# Reading the interface between a minibinder and ApaG

The starting design is a 90-residue minibinder that sits with its sheet and its first helix against the strands and loops of the bacterial protein ApaG.

Target sequence: MTRAGARRRRPPGDAPYEAETEGFVVRVRPTYLPDQSEPDQHRFVWGYSVEIENRSEGAAQLISRHWIITDAAGRVEEVKGPGVVGEQPTIQPGETYAYASGCPLSTRSGLMMGSYEMISDAGEAFEITIPAFSLDLPEARRVVN

Starting binder: EEYEAKREDGDSRLTIRVEPVEKNYVELEIERVEKEEDGSPRVSRAKVPIPTKHAIRFLEDMAEENRDNPEFREGLERIIRILREELEKQ

Co-folded model of the target and the binder:
């Protein structure tokens, strides 16, 4: 199942980034956090909310996350770890699990993508895709107008 | 219609590829190749389908962050010009 089948195109704006893998839909909505950012000190922070909807007929447990993070200086960082926000949720058919986290960068923009490792009821491991997304400053905060 | 800019620094290489897929959307690929201490390559790759305006802003920021590498910056700015022309063809 491709995450970008017939619904790959998305209009600009507040619509979340989305991908579907094995009946699991991952939606991500990044938001720049000016209160946690200090641009004069090259610190830019985004929050991102994640929803994982299980549209399959079986439950699966989220075991680990893998992120690839790129900043505008060309630095590429990989983050791997157990669970998300200290949890390894089991997501039942029809259920949506949601969490939020943050990403500090030293540049005014960046890109994130990744995957989650899941284990099904039957004990089979599989990966679900986190849609790639951009971390952007809102229009009003850019230096050039 | 894939466009590319590349930066190589010693044991590492950064490649930016951009493919317009619609008037307002591109696929932006970032590929980083580094050498581990044992000499084996480590490849990190992200392919990001994003609005053309966001890609332009990211590439502009990248060009500024990499002003110390004129060849890479020029490659990024060439891509930016192409993408702006694509947006204007509406």
């Amino acid at each position: 199942m491709t995450r970008a089948g017939a619904r790959r195109r998305r209009p600009p704006g507040d619509a979340p980034y989305e991908a579907e893998t094995e009946g699991f839909v991952v939606r991500v909505r990044p938001t720049y956090l000016p209160d946690q950012s200090e641009p004069d000190q090259h610190r830019f922070v985004w929050g991102y909310s994640v929803e994982i909807e299980n549209r399959s007929e079986g439950a699966a447990q989220l075991i680990s996350r893998h992120w690839i993070i790129t900043d505008a200086a060309g630095r590429v960082e990989e983050v791997k770890g157990p669970g998300v926000v200290g949890e390894q949720p089991t997501i039942q058919p029809g259920e949506t699990y949601a969490y939020a986290s943050g990403c500090p960068l030293s540049t005014r923009s960046g890109l994130m993508m990744g995957s989650y490792e899941m284990i099904s009821d039957a004990g089979e491991a599989f990966e679900i895709t986190i849609p790639a997304f951009s971390l952007d400053l809102p229009e009003a905060r850019r230096v050039v107008n | 219609e894939e466009y590319e800019a590349k930066r190589e620094d010693g044991d590492s290489r950064l490649t930016i590829r951009v493919e317009p897929v619609e008037k307002n959307y591109v696929e932006l690929e970032i590929e980083r190749v580094e050498k581990e201490e044992d000499g084996s390559p480590r490849v990190s790759r992200a392919k990001v389908p994003i609005p053309t305006k966001h890609a332009i802003r990211f590439l502009e920021d990248m060009a500024e962050e990499n002003r110390d590498n004129p060849e890479f910056r020029e490659g990024l700015e060439r891509i930016i010009r192409i993408l702006r022309e694509e947006l204007e063809k509406q």

Every structure and every effect described here comes from computed predictions, not from measurement.

On the binder's sheet, L28, I30 and V48 gather around target L111. From the helix, binder F58 lies across target D71, A72, S109, G110 and L111, while binder R57 and D61 form salt bridges nearby. Each variant is compared with the parent, meaning the best design so far.

## The helix and the strands beside it

Q: Which direction does predicted binding move with R57->K + F58->I?

A: Sharply downward. Binder I58 keeps only target L111 from the patch the phenylalanine covers, and K57 loses the salt bridge to target E139. A small branched side chain probably cannot stand in for a broad ring, though the two replacements are not separated.

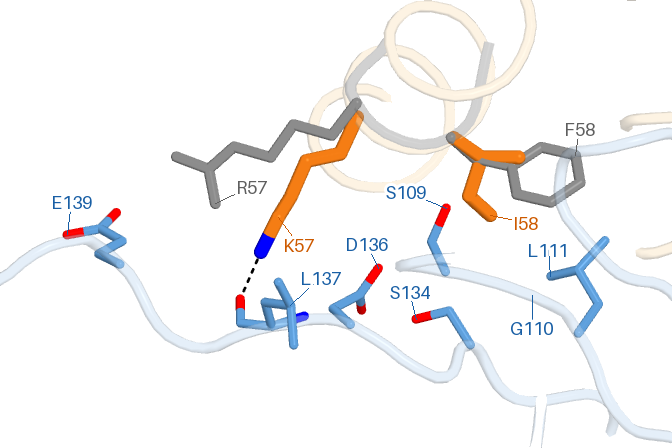
F58->I and R57->K, with old side chains gray, new ones orange, and target residues including L111 and E139 blue. These views use one predicted model apiece and draw its polar contacts as dashes; the text counts only contacts that most of the models share.

Q: Is the A46->M + H54->K variant predicted to bind more strongly?

A: Yes, much more strongly, and it becomes the parent. On strand 4, alanine touches only target M113, whereas the long, flexible methionine also reaches I68, L111 and M112. On the helix, K54 turns glancing contacts into a hydrogen bond with target Y17 and a salt bridge with D136. Either change could contribute.

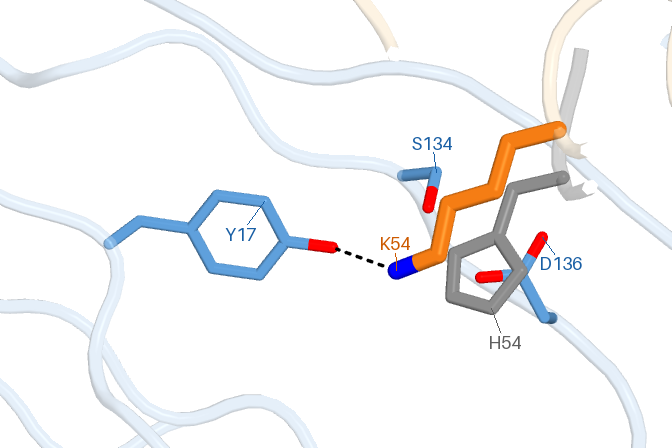
H54->K beside target Y17, S134 and D136.

Q: True or false: R45->L + R57->E strengthens modelled binding.

A: False; it is essentially unchanged, so the parent stays. Binder position 45 has little contact to lose. E57 gives up a hydrogen bond to the target's L137 backbone and sits near acidic D136 and E139, but it also rests against target R142, which may compensate.

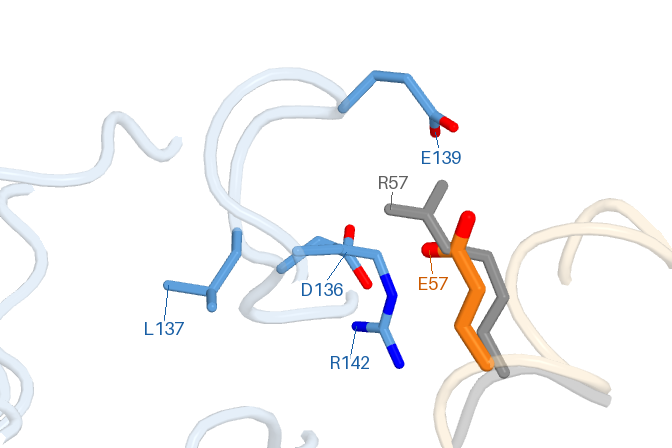
R57->E among target D136, L137, E139 and R142.

Q: Is the design expected to be a worse binder than its parent after E29->D + V48->A?

A: No, it is predicted to bind better, and both replacements carry forward. Binder position 29 makes no lasting contact either way. A48 trades target L111 and A132 for M113, while binder M46 gains target I69 and T70, and binder L28 regains L111. The smaller side chain may let its neighbors settle closer.

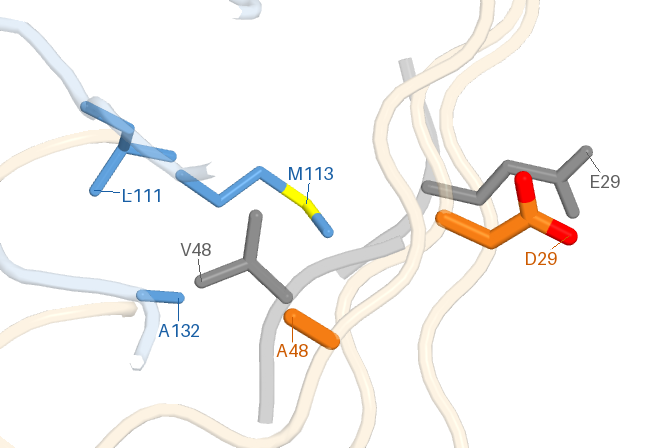
V48->A and E29->D, with target L111, M113 and A132.

## Along the target's loops

Q: Where does computed binding go with Y25->F + R57->D?

A: Nowhere; it stays flat. The binder's ring at 25 shifts from target R10 to R8 and R9. Short D57 lets go of target D136 and L137 and only grazes R142, again suggesting that this position can do without a positive charge.

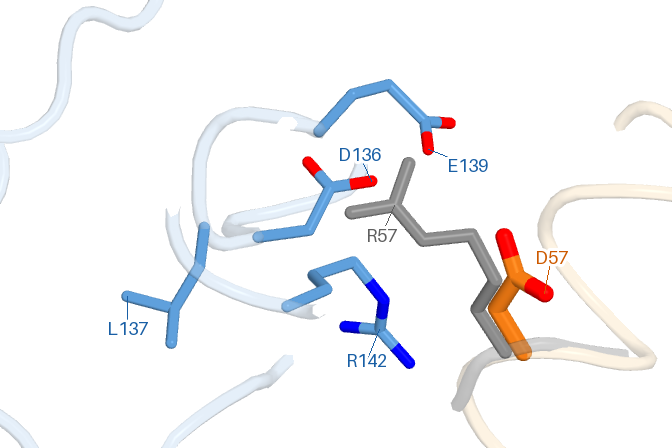
R57->D near target D136, L137, E139 and R142.

Q: Is R7->T + N66->M predicted to tighten binding?

A: No, it appears comparable. Binder T7 drops the arginine's hydrogen bond to the backbone of target A73, and position 66 only brushes that loop before and after. The bond looks dispensable.

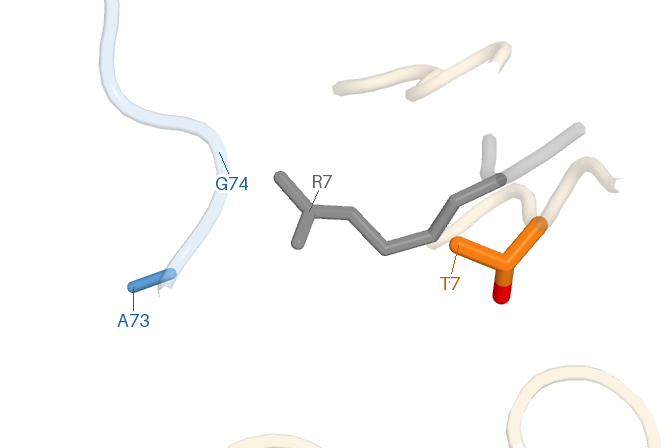
R7->T next to target A73 and G74.

## The face of the sheet

Q: True or false: R45->K + M46->N + A48->V + P49->T strengthens predicted binding.

A: False; it gets far weaker. Binder N46 hydrogen-bonds to target T70 but no longer packs against I69, L111 or M112. V48 returns to target L111 and A132, T49 loses target R8, and position 45 remains marginal. A short polar residue on a largely hydrophobic patch is a plausible cause, but these replacements come together.

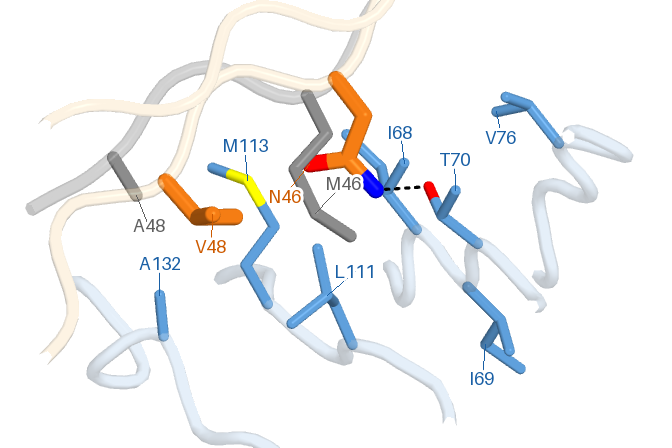
M46->N and A48->V against target I68, T70, L111, M113 and A132.

Q: Does I30->T + M62->V make a worse binder than the parent?

A: Yes, it is predicted to bind far worse. Binder T30 still touches target T70, and V62 still touches target A72, so the direct contacts explain little. Elsewhere, binder R7 and R32 lose hydrogen bonds to the backbone of target A73 and G74. Less nonpolar bulk may leave that loop poorly supported.

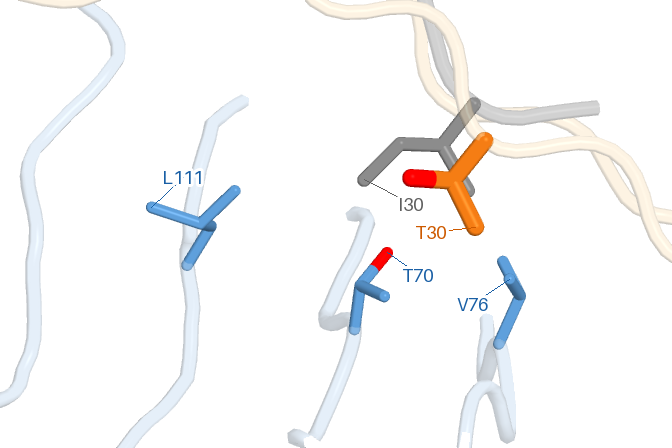
I30->T with target T70, V76 and L111.

## The helix opposite target D136

Q: Which way does modelled binding move with L14->V + Y25->T + K47->L + K54->R?

A: It stays level. Binder R54 preserves the salt bridge to target D136, although it nears the like-charged target R10. V14 and T25 retreat to light contact with the target, and position 47 only skims target M113 in either form.

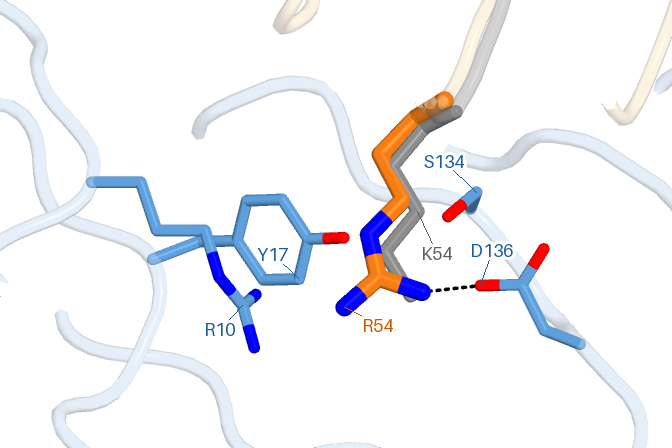
K54->R among target R10, Y17, S134 and D136.

Q: Is the Y25->L + K54->P variant expected to bind more strongly?

A: No, the prediction is much the same. Binder L25 leaves target R10, and proline cannot pair with target D136. That salt bridge, however attractive it looks, seems not to be essential in this parent.

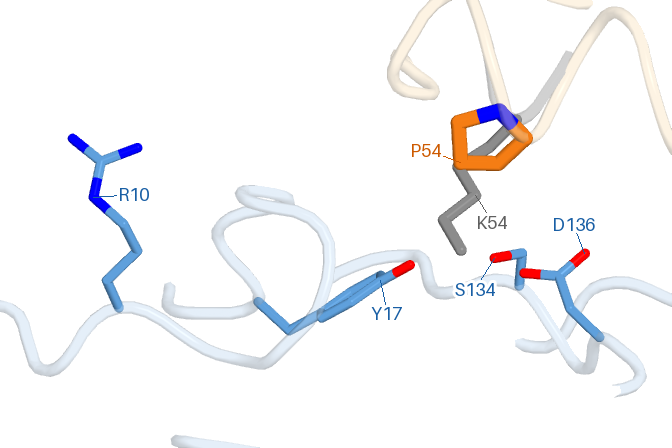
K54->P beside target Y17, S134 and D136.

Q: True or false: E22->I + K54->M improves computed binding.

A: False; it weakens. Binder position 22 has no stable contact in either model. M54 swaps target S134 and D136 for Y17, L111 and F133, while binder L28 loses target L111 and M46 loses target M112. Since the proline variant tolerates losing the salt bridge, disturbed packing or an indirect effect of I22 seems a likelier explanation.

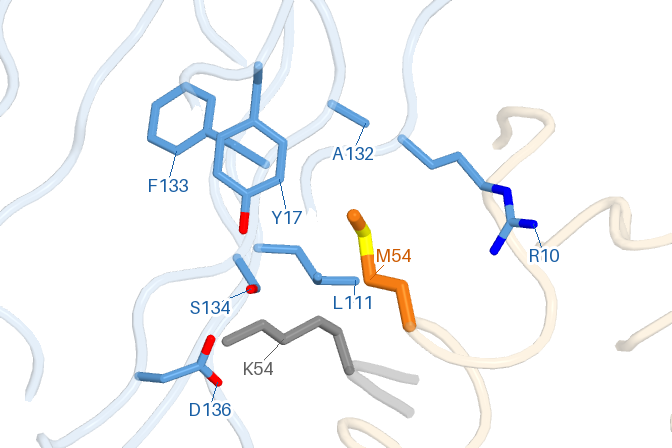
K54->M with target Y17, L111, F133 and D136.

Q: Is predicted binding worse than the parent's after S44->G + K54->H?

A: No, it is about the same. The restored histidine hydrogen-bonds to target Y17, S134 and D136, perhaps making up for the lysine's salt bridge. Binder G44 keeps only a faint contact with target V76.

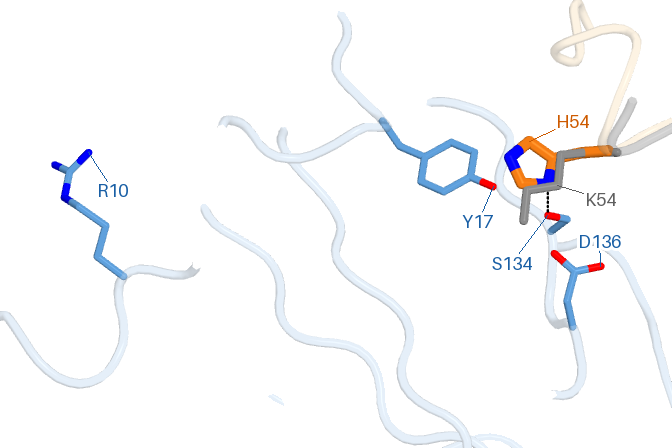
K54->H near target Y17, S134 and D136.

## Along strand 4

Q: In which direction does S44->I + P51->R push predicted binding?

A: Neither up nor down. Binder I44 keeps target V76 and adds E78, while R51 gives up the proline's contact with target Y17. The changes may cancel, or both may matter little.

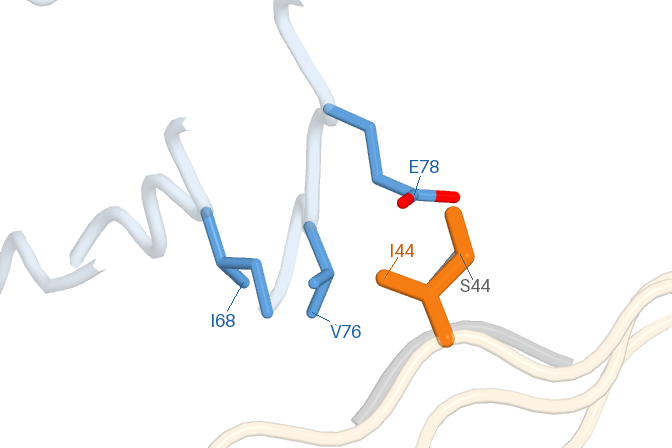
S44->I alongside target I68, V76 and E78.

Q: Is R32->E + P49->E + I50->Y + M62->K predicted to give a stronger binder?

A: No, it appears far weaker. Binder Y50 spreads from target A132 onto L111, F133 and S134. E32 moves its backbone hydrogen bond from target G74 to V76, K62 adds one to target D71, and E49 loses target R8. Meanwhile, binder L28 and I30 lose target L111 and T70. The new bulk and charges may unsettle the existing fit, with no single cause identifiable.

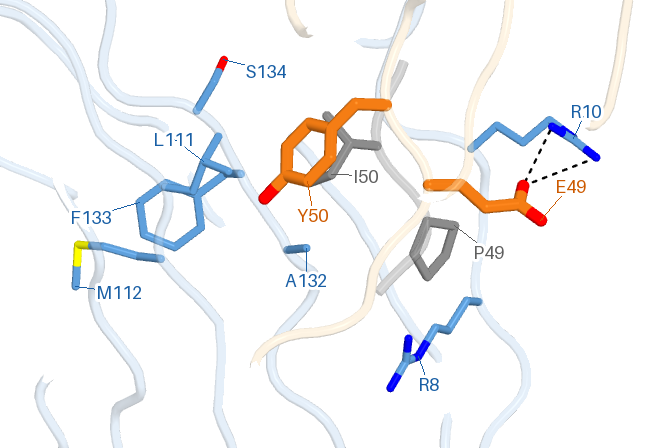
I50->Y and P49->E, with target R8, L111, A132, F133 and S134.

Q: True or false: L14->Y + I50->K strengthens binding in the model.

A: False; predicted binding falls steeply. Binder Y14 rests on target G74 just as leucine does. K50 leaves target A132 for hydrogen bonds to the G110 backbone and S134, plus a salt bridge to D136. The contacts alone do not explain the loss, but those bonds may fail to repay the cost of pulling a charge out of water.

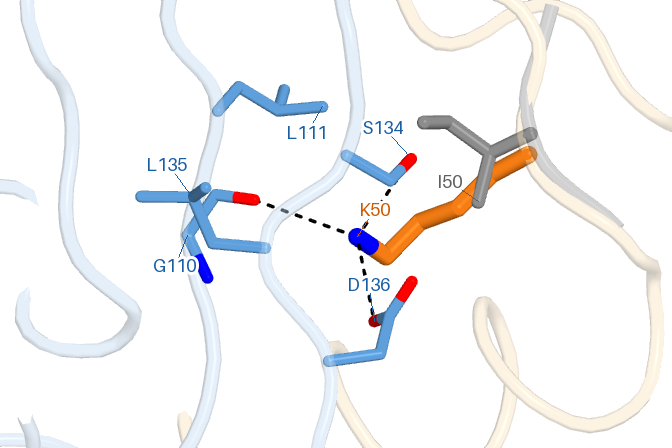
I50->K near target G110, S134 and D136, with the old binder laid onto the new pose.

Q: Is the design a worse binder than its parent after P20->I + V26->A + S44->G + P70->E?

A: No, it is predicted to bind better, and it becomes the parent. Binder positions 20, 26 and 70 stay clear of the target, and G44 eases off target V76, as it does in the earlier neutral variant. Binder R32 gains a hydrogen bond to the target's A73 backbone as R7 loses one. The contacts offer no clear reason; replacing prolines in a strand and a helix may help the binder's own fold.

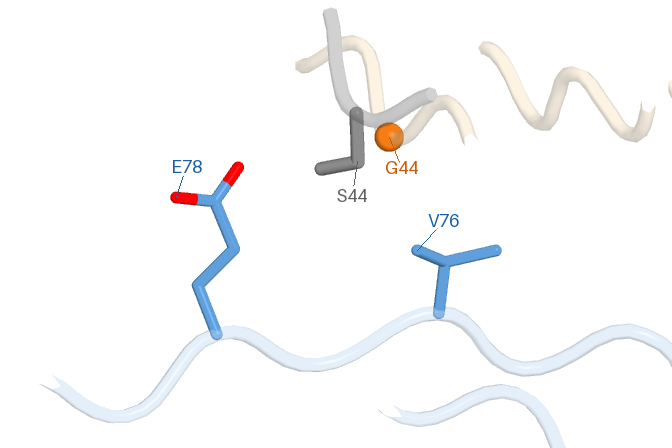
S44->G beside target V76 and E78.

## Around target S109 and L111

Q: Which direction does computed binding take with P51->V + D61->N?

A: It holds steady. Binder N61 keeps the hydrogen bond to target S109 while losing contact with R108 and the salt bridge to R142, so a neutral polar group seems sufficient. V51 sheds only a slight contact with target Y17.

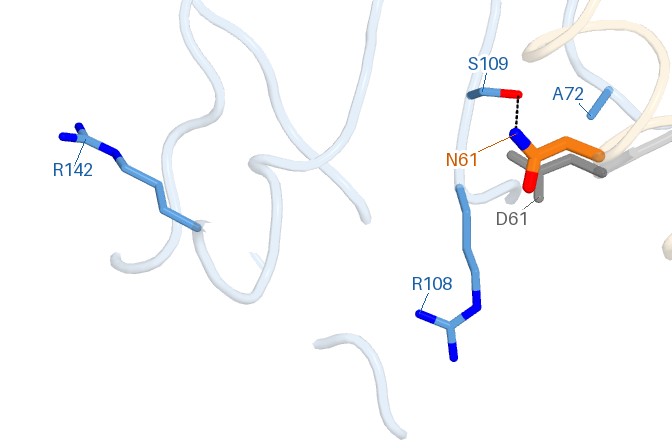
D61->N among target A72, R108, S109 and R142.

Q: Is the L28->M + M46->I + P49->Y + F58->W variant predicted to bind more strongly?

A: No, it appears to bind far more weakly. Binder I46 picks up target V76 but loses L111 and M112, and W58 gains target T70 but loses D71 and A72. Binder positions 28 and 49 have little contact either way. Positions 46 and 58 both stay hydrophobic, which suggests that shape matters too, though neither is tested alone.

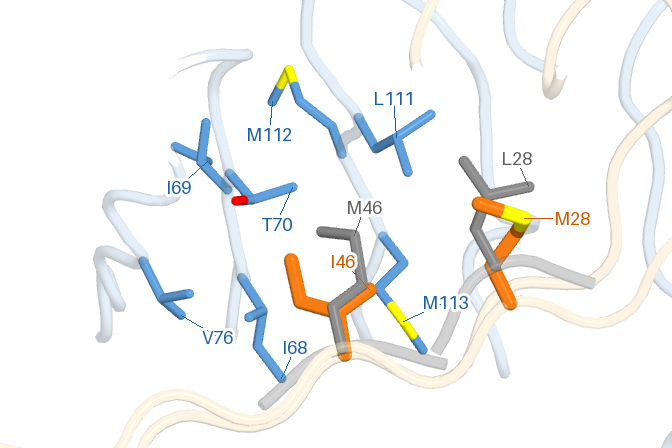
M46->I and L28->M, with target I68, V76, L111, M112 and M113.

## The whole interface

The best design carries P20->I + V26->A + E29->D + S44->G + A46->M + V48->A + H54->K + P70->E. It is predicted to bind far better than the starting design, and its interface is modelled with confidence.

Final binder: EEYEAKREDGDSRLTIRVEIVEKNYAELDIERVEKEEDGSPRVGRMKAPIPTKKAIRFLEDMAEENRDNEEFREGLERIIRILREELEKQ

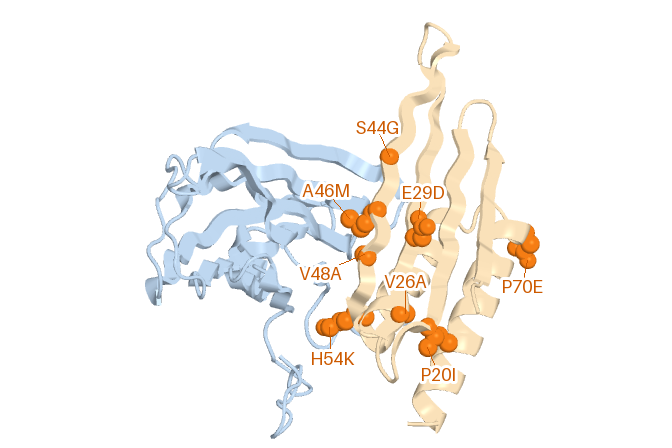
The final complex, with ApaG pale blue, the binder pale orange, and side chains that differ from the start as orange spheres.

What does ApaG want from a binder? Every variant combines replacements, so the lessons for single positions are inferences. The predictions favor well-fitted nonpolar packing over the target stretches I68 to A72 and S109 to M113. On the binder, that means a flexible methionine at 46 and a phenylalanine ring at 58, supported by isoleucines at 30 and 50 and methionine at 62. A small residue at 48 and the removal of prolines at 20 and 70 also accompany predicted gains.

The polar contacts look more forgiving. Binder position 54 accepts lysine, arginine, histidine or even proline, 57 accepts either charge, and 61 can reach target S109 with aspartate or asparagine. The predictions disfavor variants with a polar or branched residue at 46, a smaller or larger side chain at 58, shorter ones at 30 and 62, lysine or tyrosine at 50, or methionine at 54. Above all, they favor keeping the hydrophobic fit over trading it for extra hydrogen bonds and salt bridges.